How does a small helical protein hold on to a surface that is greasy in some places and polar in others? The target here, subunit IIB of a PTS sugar transporter from Pseudomonadota, poses just that problem. Its site mixes methionines and tyrosines with loop backbone and a few charged side chains. A binder has to cover the nonpolar parts while offering a partner to the polar groups it cuts off from water.

The target sequence: MKKIFLCCAAGMSTSMVMNKMKQAAAAQGIAVDIIAVSMDDFERTLPNYDCCLLGPQIKYKFEEFNKKAAAVGKRVAVIDSMDYGMMRGDKILAAALALLDEPSLNK

The starting design, an 80-residue minibinder: SEEPMKFAAKALDFAYYALVSAEDPGEIKRAIKILDGYIKILEKILENESDEEIRKHIKDIRETLKKIKEIREELIKKLQ

Folding the sequences together gives this model.
């Protein structure tokens, strides 16, 4: 089962995105565990999850969080702001799954 | 030490929330009023060039402010 966590500033809009992603996964028959956490919880959440998606409002944390995730062999991406603003759960889920399937591409 | 950029990030989180969830004209007008307040504060933050944290994040704060203004305009379109 793939485990994805979303990271955000306050959690208001990101919980809605999480629910849209869960709906898209169910419609596609994909087994995922998706949670949304505050950026203050990034470090304690990372060990238990396969990848992290950042809300566009915390894009400025990308370099810091990606460095921490890379140190333990995990990937971080920033959610596309158009997809986020339109709550495109299917596209955001696809981006997370693609992130998980890319570890050997940069070898 | 990240307080100005954290404030900007939280303001944008509210903007996205309002964009998706505010549907009746009263909710939309209230959301626009709140965003106007955030915009005013962020513009004042950007005027404070003596603050090291603002200077470090000035591009990110400007991008965030621009996005908040774009979302505000989308909410105005919903009233029309």
């Amino acid at each position: 089962m793939k485990k994805i966590f979303l990271c955000c500033a306050a959690g208001m809009s990101t919980s809605m995105v999480m629910n849209k992603m869960k709906q898209a996964a169910a419609a596609q028959g994909i087994a995922v565990d998706i949670i949304a956490v505050s950026m203050d919880d990034f470090e304690r959440t990372l060990p238990n999850y396969d990848c992290c998606l950042l809300g566009p409002q915390i894009k400025y944390k990308f370099e810091e969080f990606n460095k921490k995730a890379a140190a333990v062999g995990k990937r971080v991406a920033v959610i596309d702001s158009m997809d986020y603003g339109m709550m495109r759960g299917d596209k955001i889920l696809a981006a997370a799954l693609a992130l998980l399937d890319e570890p050997s591409l940069n070898k | 030490s990240e307080e100005p950029m954290k404030f900007a990030a939280k303001a944008l989180d509210f903007a996205y929330y309002a964009l998706v969830s505010a549907e009746d004209p009263g909710e939309i007008k209230r959301a626009i009023k709140i965003l106007d307040g955030y915009i005013k504060i962020l513009e004042k933050i950007l005027e404070n060039e003596s603050d090291e944290e603002i200077r470090k994040h000035i591009k990110d704060i400007r991008e965030t402010l621009k996005k908040i203004k774009e979302i505000r305009e989308e909410l105005i379109k919903k009233l029309q």

Every structure and every effect on binding described here is predicted by computer, and none is measured. In each round a script makes one or more edits to the baseline, meaning the best design so far. Edits always refer to binder residues.

Q: Round 1 makes three edits in helix 1, M5E/Y16F/V20G. What happens?

A: Predicted affinity decreases sharply, and the starting design remains the baseline. There, binder M5 lies against target Y60, binder Y16 against target P56, Y84 and G85, and binder V20 against target M16 and M87. The variant cannot be placed on the target with confidence. Trading methionine for a charge and valine for glycine plausibly removes useful nonpolar surface, but no single edit can be blamed.

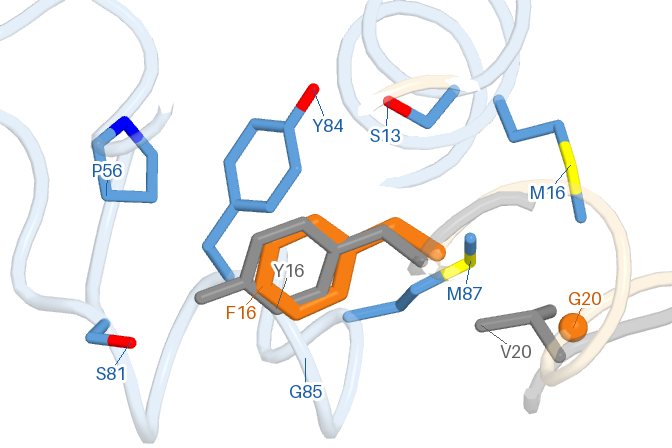
Y16F and V20G near target M16, P56, Y84 and M87, with old side chains in gray, new ones in orange and target residues in blue. Each close-up shows one of several predicted models, with close polar atoms joined by dashes; the discussion ignores those that don't recur across predictions.

Q: What does V20N do on its own?

A: It is expected to enhance affinity, and it enters the baseline. Asparagine keeps valine's contacts with target M16 and M87 and adds a hydrogen bond to the backbone of target G85. The likely benefit is that a compact, neutral amide can satisfy the loop backbone while still fitting beside the methionines.

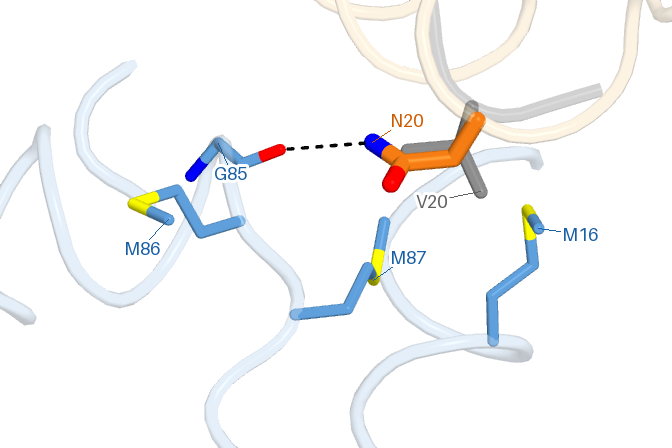
V20N with target M16, G85, M86 and M87.

Q: How does D13S, a smaller and neutral side chain in helix 1, fare?

A: The design is far less likely to bind, by the model. Binder D13 nestles against target A10 and M12 and hydrogen bonds to the backbone of target M12 and S13, as well as to the S13 and Q57 side chains. Serine keeps only the bond to Q57, and binder F14, Y17 and N20 lose contacts too. Backbone NH groups are good partners for a carboxylate, and serine probably lacks both the reach and the charge to stand in.

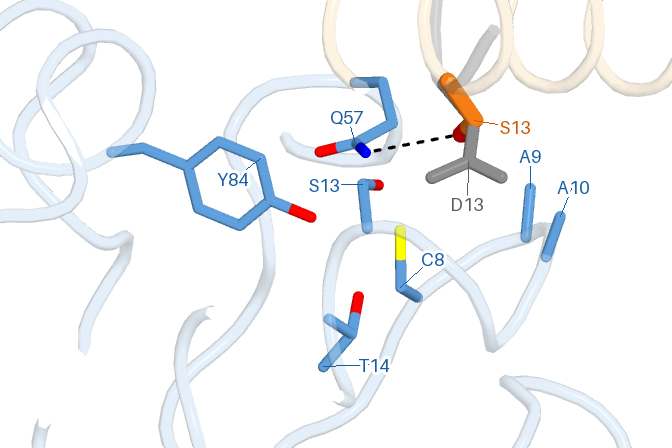
D13S among target A9, A10, S13 and Q57.

Q: N20D turns an amide into an acid of nearly the same shape. What follows?

A: The edit is computed to be strongly unfavorable, so N20 stays. Aspartate still touches target M16 and M87, but the hydrogen bond to target G85 disappears, and a new one from binder D13 to the backbone of target A10 does not compensate. A charged aspartate cannot donate a hydrogen bond, and its charge is probably costly to shield from water between methionines.

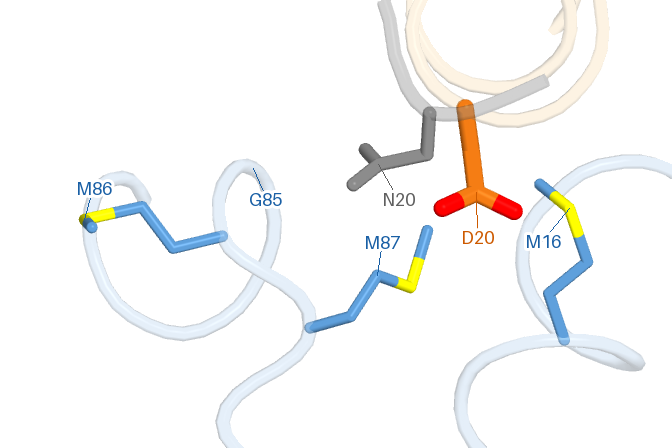
N20D beside target M16, G85 and M87.

Q: What about E23T, in the loop after helix 1?

A: Predicted affinity is essentially unchanged, and the edit is not kept. Neither glutamate nor threonine makes a lasting contact with the target, which presumably explains why removing this charge matters so little.

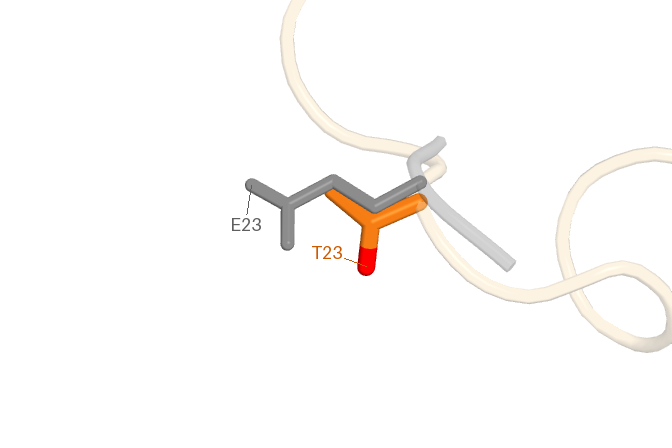
E23T, with no target residue near enough to draw.

Q: D13E keeps the charge and adds one methylene. How does that play out?

A: Predicted affinity decreases, and the baseline keeps D13. Glutamate hydrogen bonds to the target backbone from A9 through M12, touches target C8 and still bonds to target Q57. However, it gives up aspartate's bonds to target S13, and binder A9, F14 and Y17 lose their contacts with target Q57, M12 and S13, respectively. The longer side chain seems to engage the loop at the expense of its neighbors' fit.

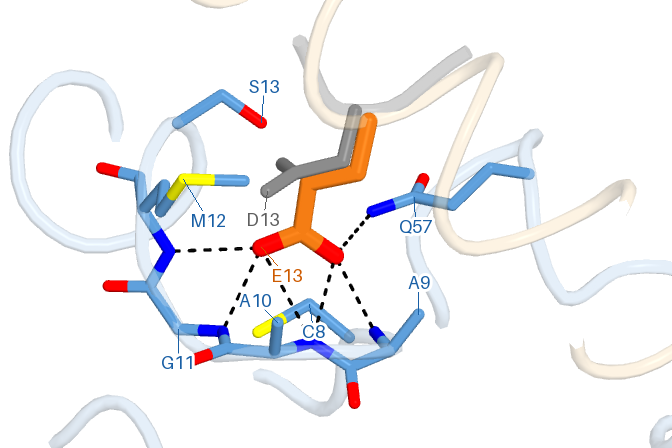
D13E along target C8 through S13, with Q57 also shown.

Q: What comes of A9M, which lengthens a nonpolar side chain in helix 1?

A: It is expected to reduce affinity greatly and is dropped. The methyl group of binder A9 rests on target Q57, whereas the methionine variant has no dependable bound arrangement. A reasonable inference is that the helix runs too close to the target here to admit a long side chain.

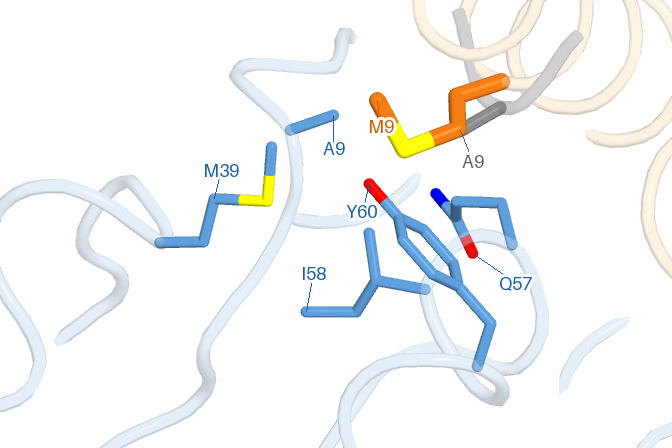
A9M near target M39, Q57, I58 and Y60.

Q: Does K6T, near the start of helix 1, change anything?

A: It is computed to be about neutral, and the baseline stands. In this baseline, binder K6 leans on target M39, while threonine only grazes target M39 and Y60. The lysine's contact appears to be worth little more than that glancing touch.

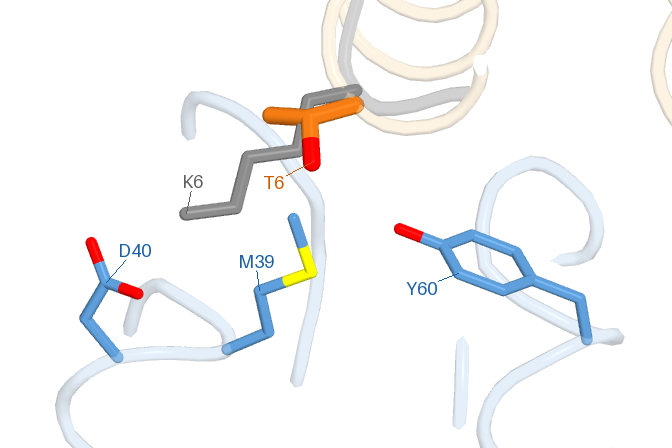
K6T with target M39, D40 and Y60.

Q: Round 9 moves to helix 3 with T64H. What is the result?

A: Predicted affinity increases, and H64 is carried forward. Threonine has no consistent contact with the target, but histidine lies against target Q57 and hydrogen bonds to its backbone. The larger polar ring apparently spans a gap, letting helix 3 engage a residue that helix 1 already holds.

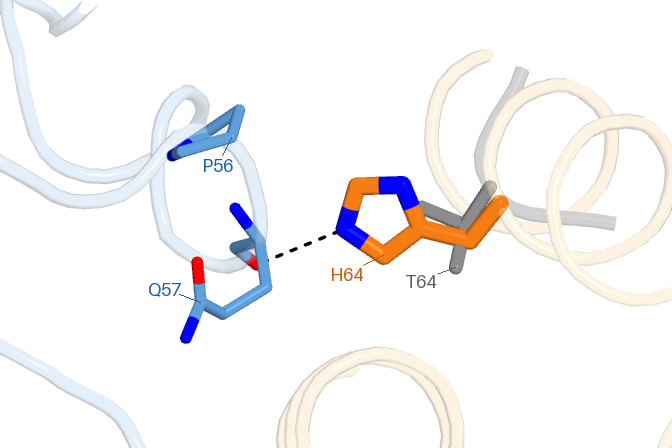
T64H next to target P56 and Q57.

Q: What happens when Y16F is made alone?

A: By the model, binding is about as likely as before, and Y16 stays. Phenylalanine covers target P56, Y84 and G85 just as tyrosine does, so the ring seems to matter more than the hydroxyl. That points toward M5E, V20G or the combination as the trouble in round 1, although the baseline has since changed.

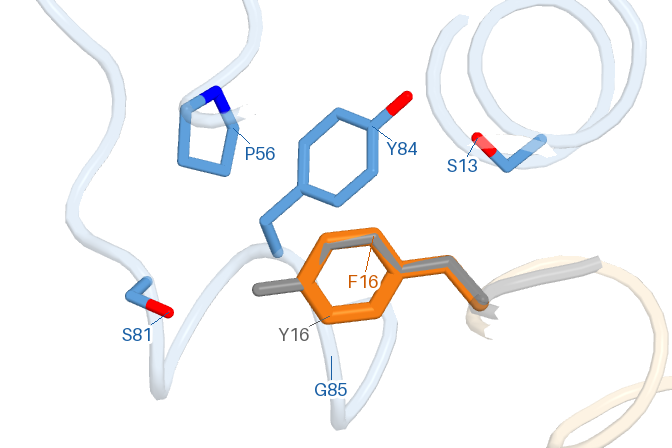
Y16F with target P56, S81, Y84 and G85.

Q: Y17I swaps a ring in helix 1 for a branched aliphatic side chain. How does it do?

A: The variant is less likely to bind, by the model, and is set aside. Isoleucine touches the same target residues as tyrosine: M12, S13 and M16. The difference appears a helical turn away, where binder D13 loses its packing against target A10 and M12 and its bond to the M12 backbone. The tyrosine may therefore help to seat the aspartate.

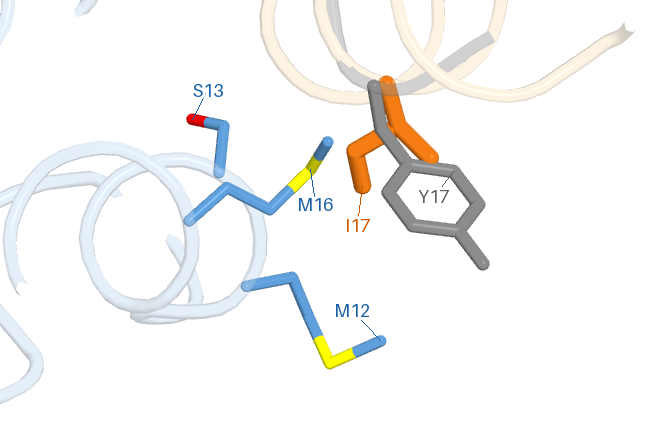
Y17I beside target M12, S13 and M16.

Q: What is the joint effect of K10R/N20H/S21R, all in helix 1?

A: Together they are computed to be unfavorable, and none is kept. Binder R10 touches target A9 as lysine does, binder H20 preserves asparagine's contacts with target M16, M87 and the G85 backbone, and binder R21 makes fuller contact with target M16 than serine. Binder D13 stops packing against target A10 but gains bonds to the backbone of target A10 and G11, and binder Y16 gains one to target S81. These contacts do not explain the decline.

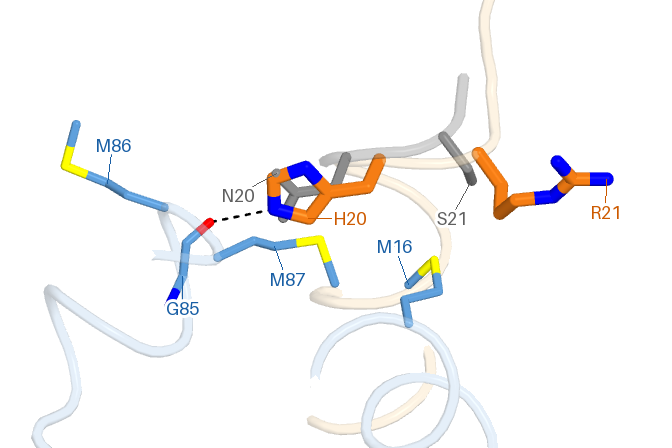
N20H and S21R with target M16, G85 and M87.

Q: How about E2D, which shortens an acid at the tip of helix 1?

A: Predicted affinity holds roughly steady, so the baseline is unchanged. Binder E2 forms a salt bridge with target K61, while aspartate merely brushes target Y60 and K61. The bridge seems to contribute little, as is common for ion pairs exposed to water.

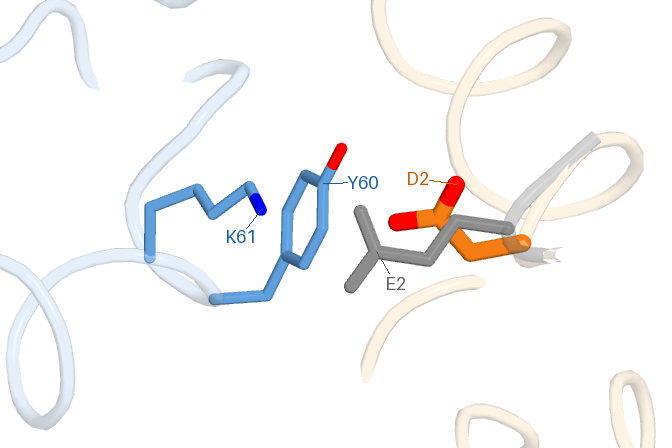
E2D near target Y60 and K61.

Q: Round 14 edits helices 1 and 3 together with K6R/F14Y/D60I. What does the model say?

A: The design is more likely to bind, by the model, and all three edits join the baseline. Binder R6 touches target M39 and pairs with target D40, as K6 does in the outgoing baseline, and binder Y14 keeps phenylalanine's contact with target M12. Where binder D60 only skims target Y60, isoleucine settles against target K59 and Y60. Binder E2 also gains a hydrogen bond to that tyrosine. Nonpolar packing against a ring and a lysine's carbon chain is an appealing explanation, but no variant tests D60I alone.

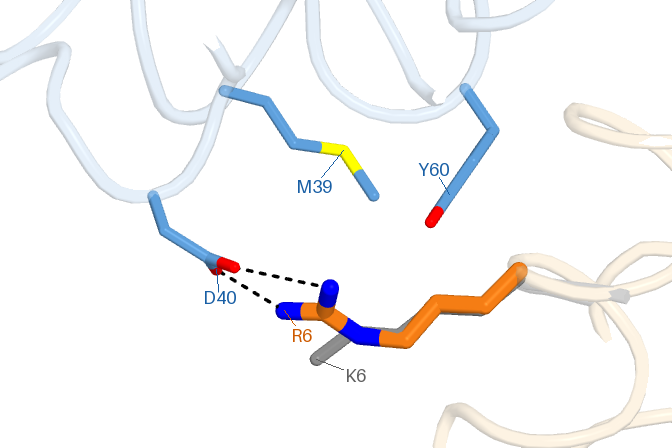
K6R with target M39, D40 and Y60.

Q: What does removing a single methyl group with A9G do?

A: It is expected to reduce affinity, and alanine is retained. Binder A9 sits against target Q57, but glycine makes only faint contact with target A9 and Q57. Target Y60 also loses its hydrogen bond from binder E2 and its contact with binder H57. Glycine probably leaves a small gap and may loosen the helix as well.

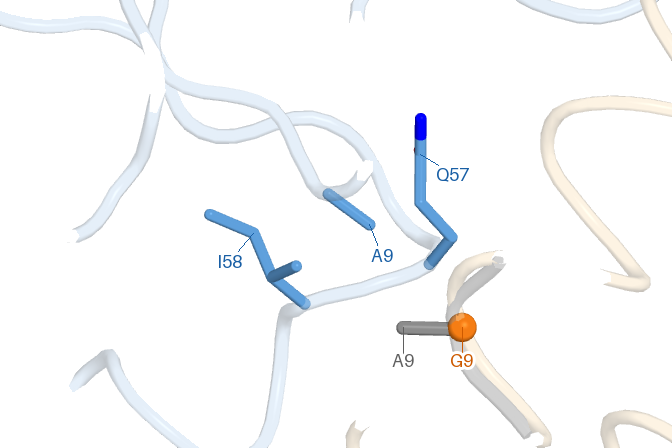
A9G near target A9, Q57 and I58.

Q: How does A9Q/H57M/I60Q, spread over helices 1 and 3, turn out?

A: Predicted affinity decreases steeply, and the edits are discarded. In the baseline, binder A9 meets target Q57, binder H57 meets target Y60, and binder I60 meets target K59 and Y60. The variant sits on the target differently, with none of the new side chains in sustained contact. Crowding at position 9 would agree with A9M, but the helix 3 edits may contribute too.

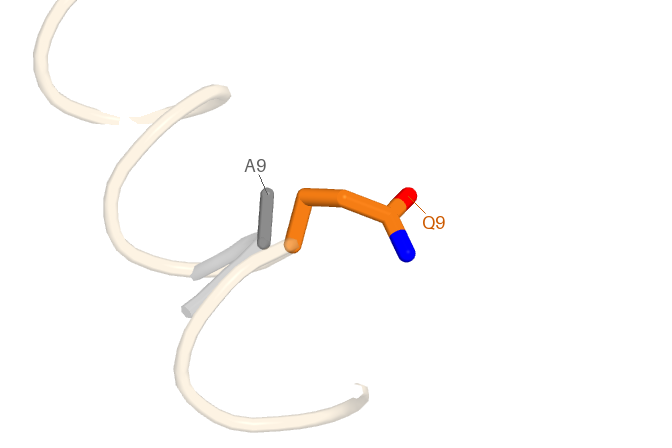
A9Q, with the old binder laid onto the new pose and no target residue near enough to draw.

Q: What if D13F puts an aromatic ring in place of the acid?

A: The edit is computed to be highly unfavorable and is not adopted. Binder D13 fits against target A10, M12 and Q57 and hydrogen bonds to target M12, S13 and Q57. With phenylalanine, the model finds no trustworthy placement for the binder. The ring can make none of those bonds and is probably too bulky for the space.

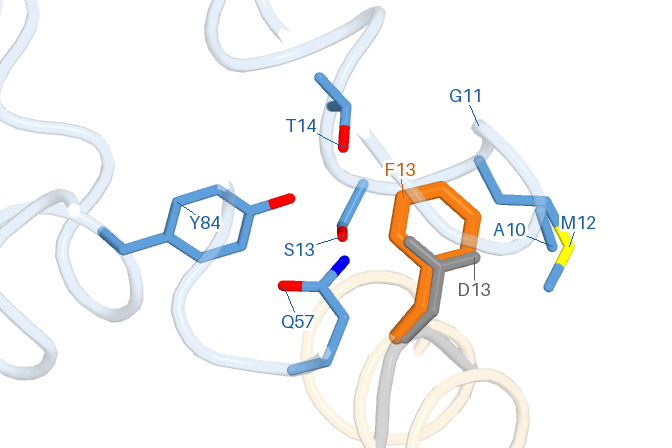
D13F laid onto the earlier design's pose, among target A10, G11, M12, S13 and Q57.

Q: What do the helix 1 edits M5V/D13K/Y14I bring?

A: By the model, binding becomes much less likely, and the baseline stays. No convincing complex emerges to replace the one in which binder M5 touches target Y60, binder D13 bonds to target M12, S13 and Q57, and binder Y14 touches target M12. The charge reversal is the natural suspect given the other edits at position 13, though two beta-branched residues could also unsettle the helix.

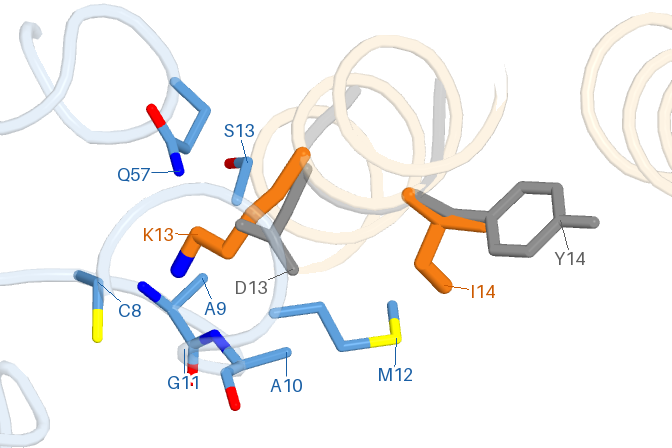
D13K and Y14I laid onto the earlier design's pose, with target C8 through S13 and Q57.

Q: And R6H, which replaces arginine with a shorter, mostly neutral ring?

A: It is expected to reduce affinity by a large margin, so R6 remains. Histidine still touches target M39 but loses arginine's salt bridge to target D40, and binder E2 and H57 lose their hydrogen bond and packing, respectively, with target Y60. The bridge may not be the whole story, since threonine is tolerated here in an earlier baseline. The contacts only partly explain so large an effect.

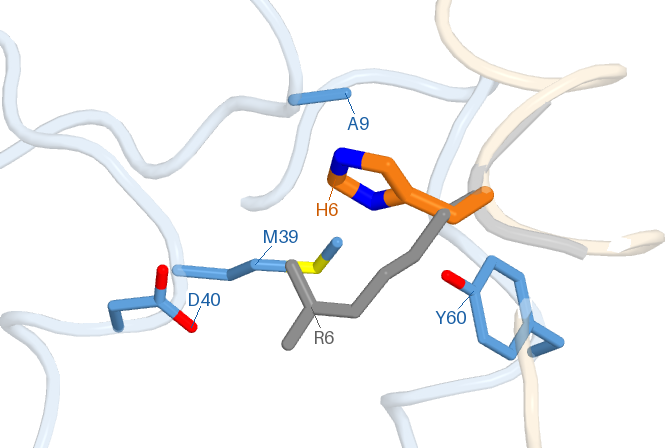
R6H with target A9, M39, D40 and Y60.

The best design overall is the one from round 14, which carries K6R/F14Y/V20N/D60I/T64H. Its predicted affinity is far higher than that of the starting design, and its interface is modelled with confidence.

The final sequence: SEEPMRFAAKALDYAYYALNSAEDPGEIKRAIKILDGYIKILEKILENESDEEIRKHIKIIREHLKKIKEIREELIKKLQ

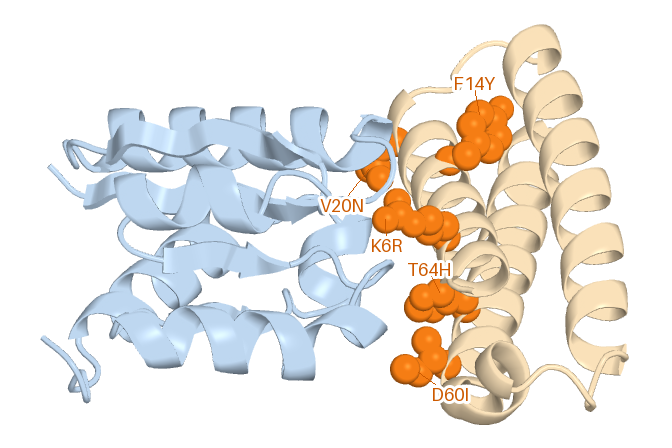
The whole final complex, with the target in pale blue, the binder in pale orange and the side chains that differ from the start as orange spheres.

The predictions favor, above all, an aspartate at binder position 13, hydrogen bonded to the backbone of target M12 and S13 and to the side chains of target S13 and Q57. Serine, phenylalanine and even glutamate all lower predicted affinity. One turn away, binder position 9 does best as alanine against target Q57, with glycine apparently too small and methionine too large.

Around that center, the model favors aromatic cover. Binder position 16 takes tyrosine or phenylalanine over target P56, Y84 and G85, position 17 prefers tyrosine to isoleucine by target M12 and M16, and binder Y14 also meets target M12. Binder position 20 does best with a neutral amide that reaches the backbone of target G85.

On helix 3, the predictions reward histidine at position 64 for reaching target Q57. The best design also surrounds target K59 and Y60 with binder M5, H57 and I60, adds a salt bridge from binder E63 to target K59, and pairs binder R6 with target D40, though the separate worth of these contacts is less certain. The edits tried at binder positions 2 and 23 make little computed difference. What the predictions argue against is replacing D13, changing the size of position 9, putting an acid at position 20, or trading R6 for histidine.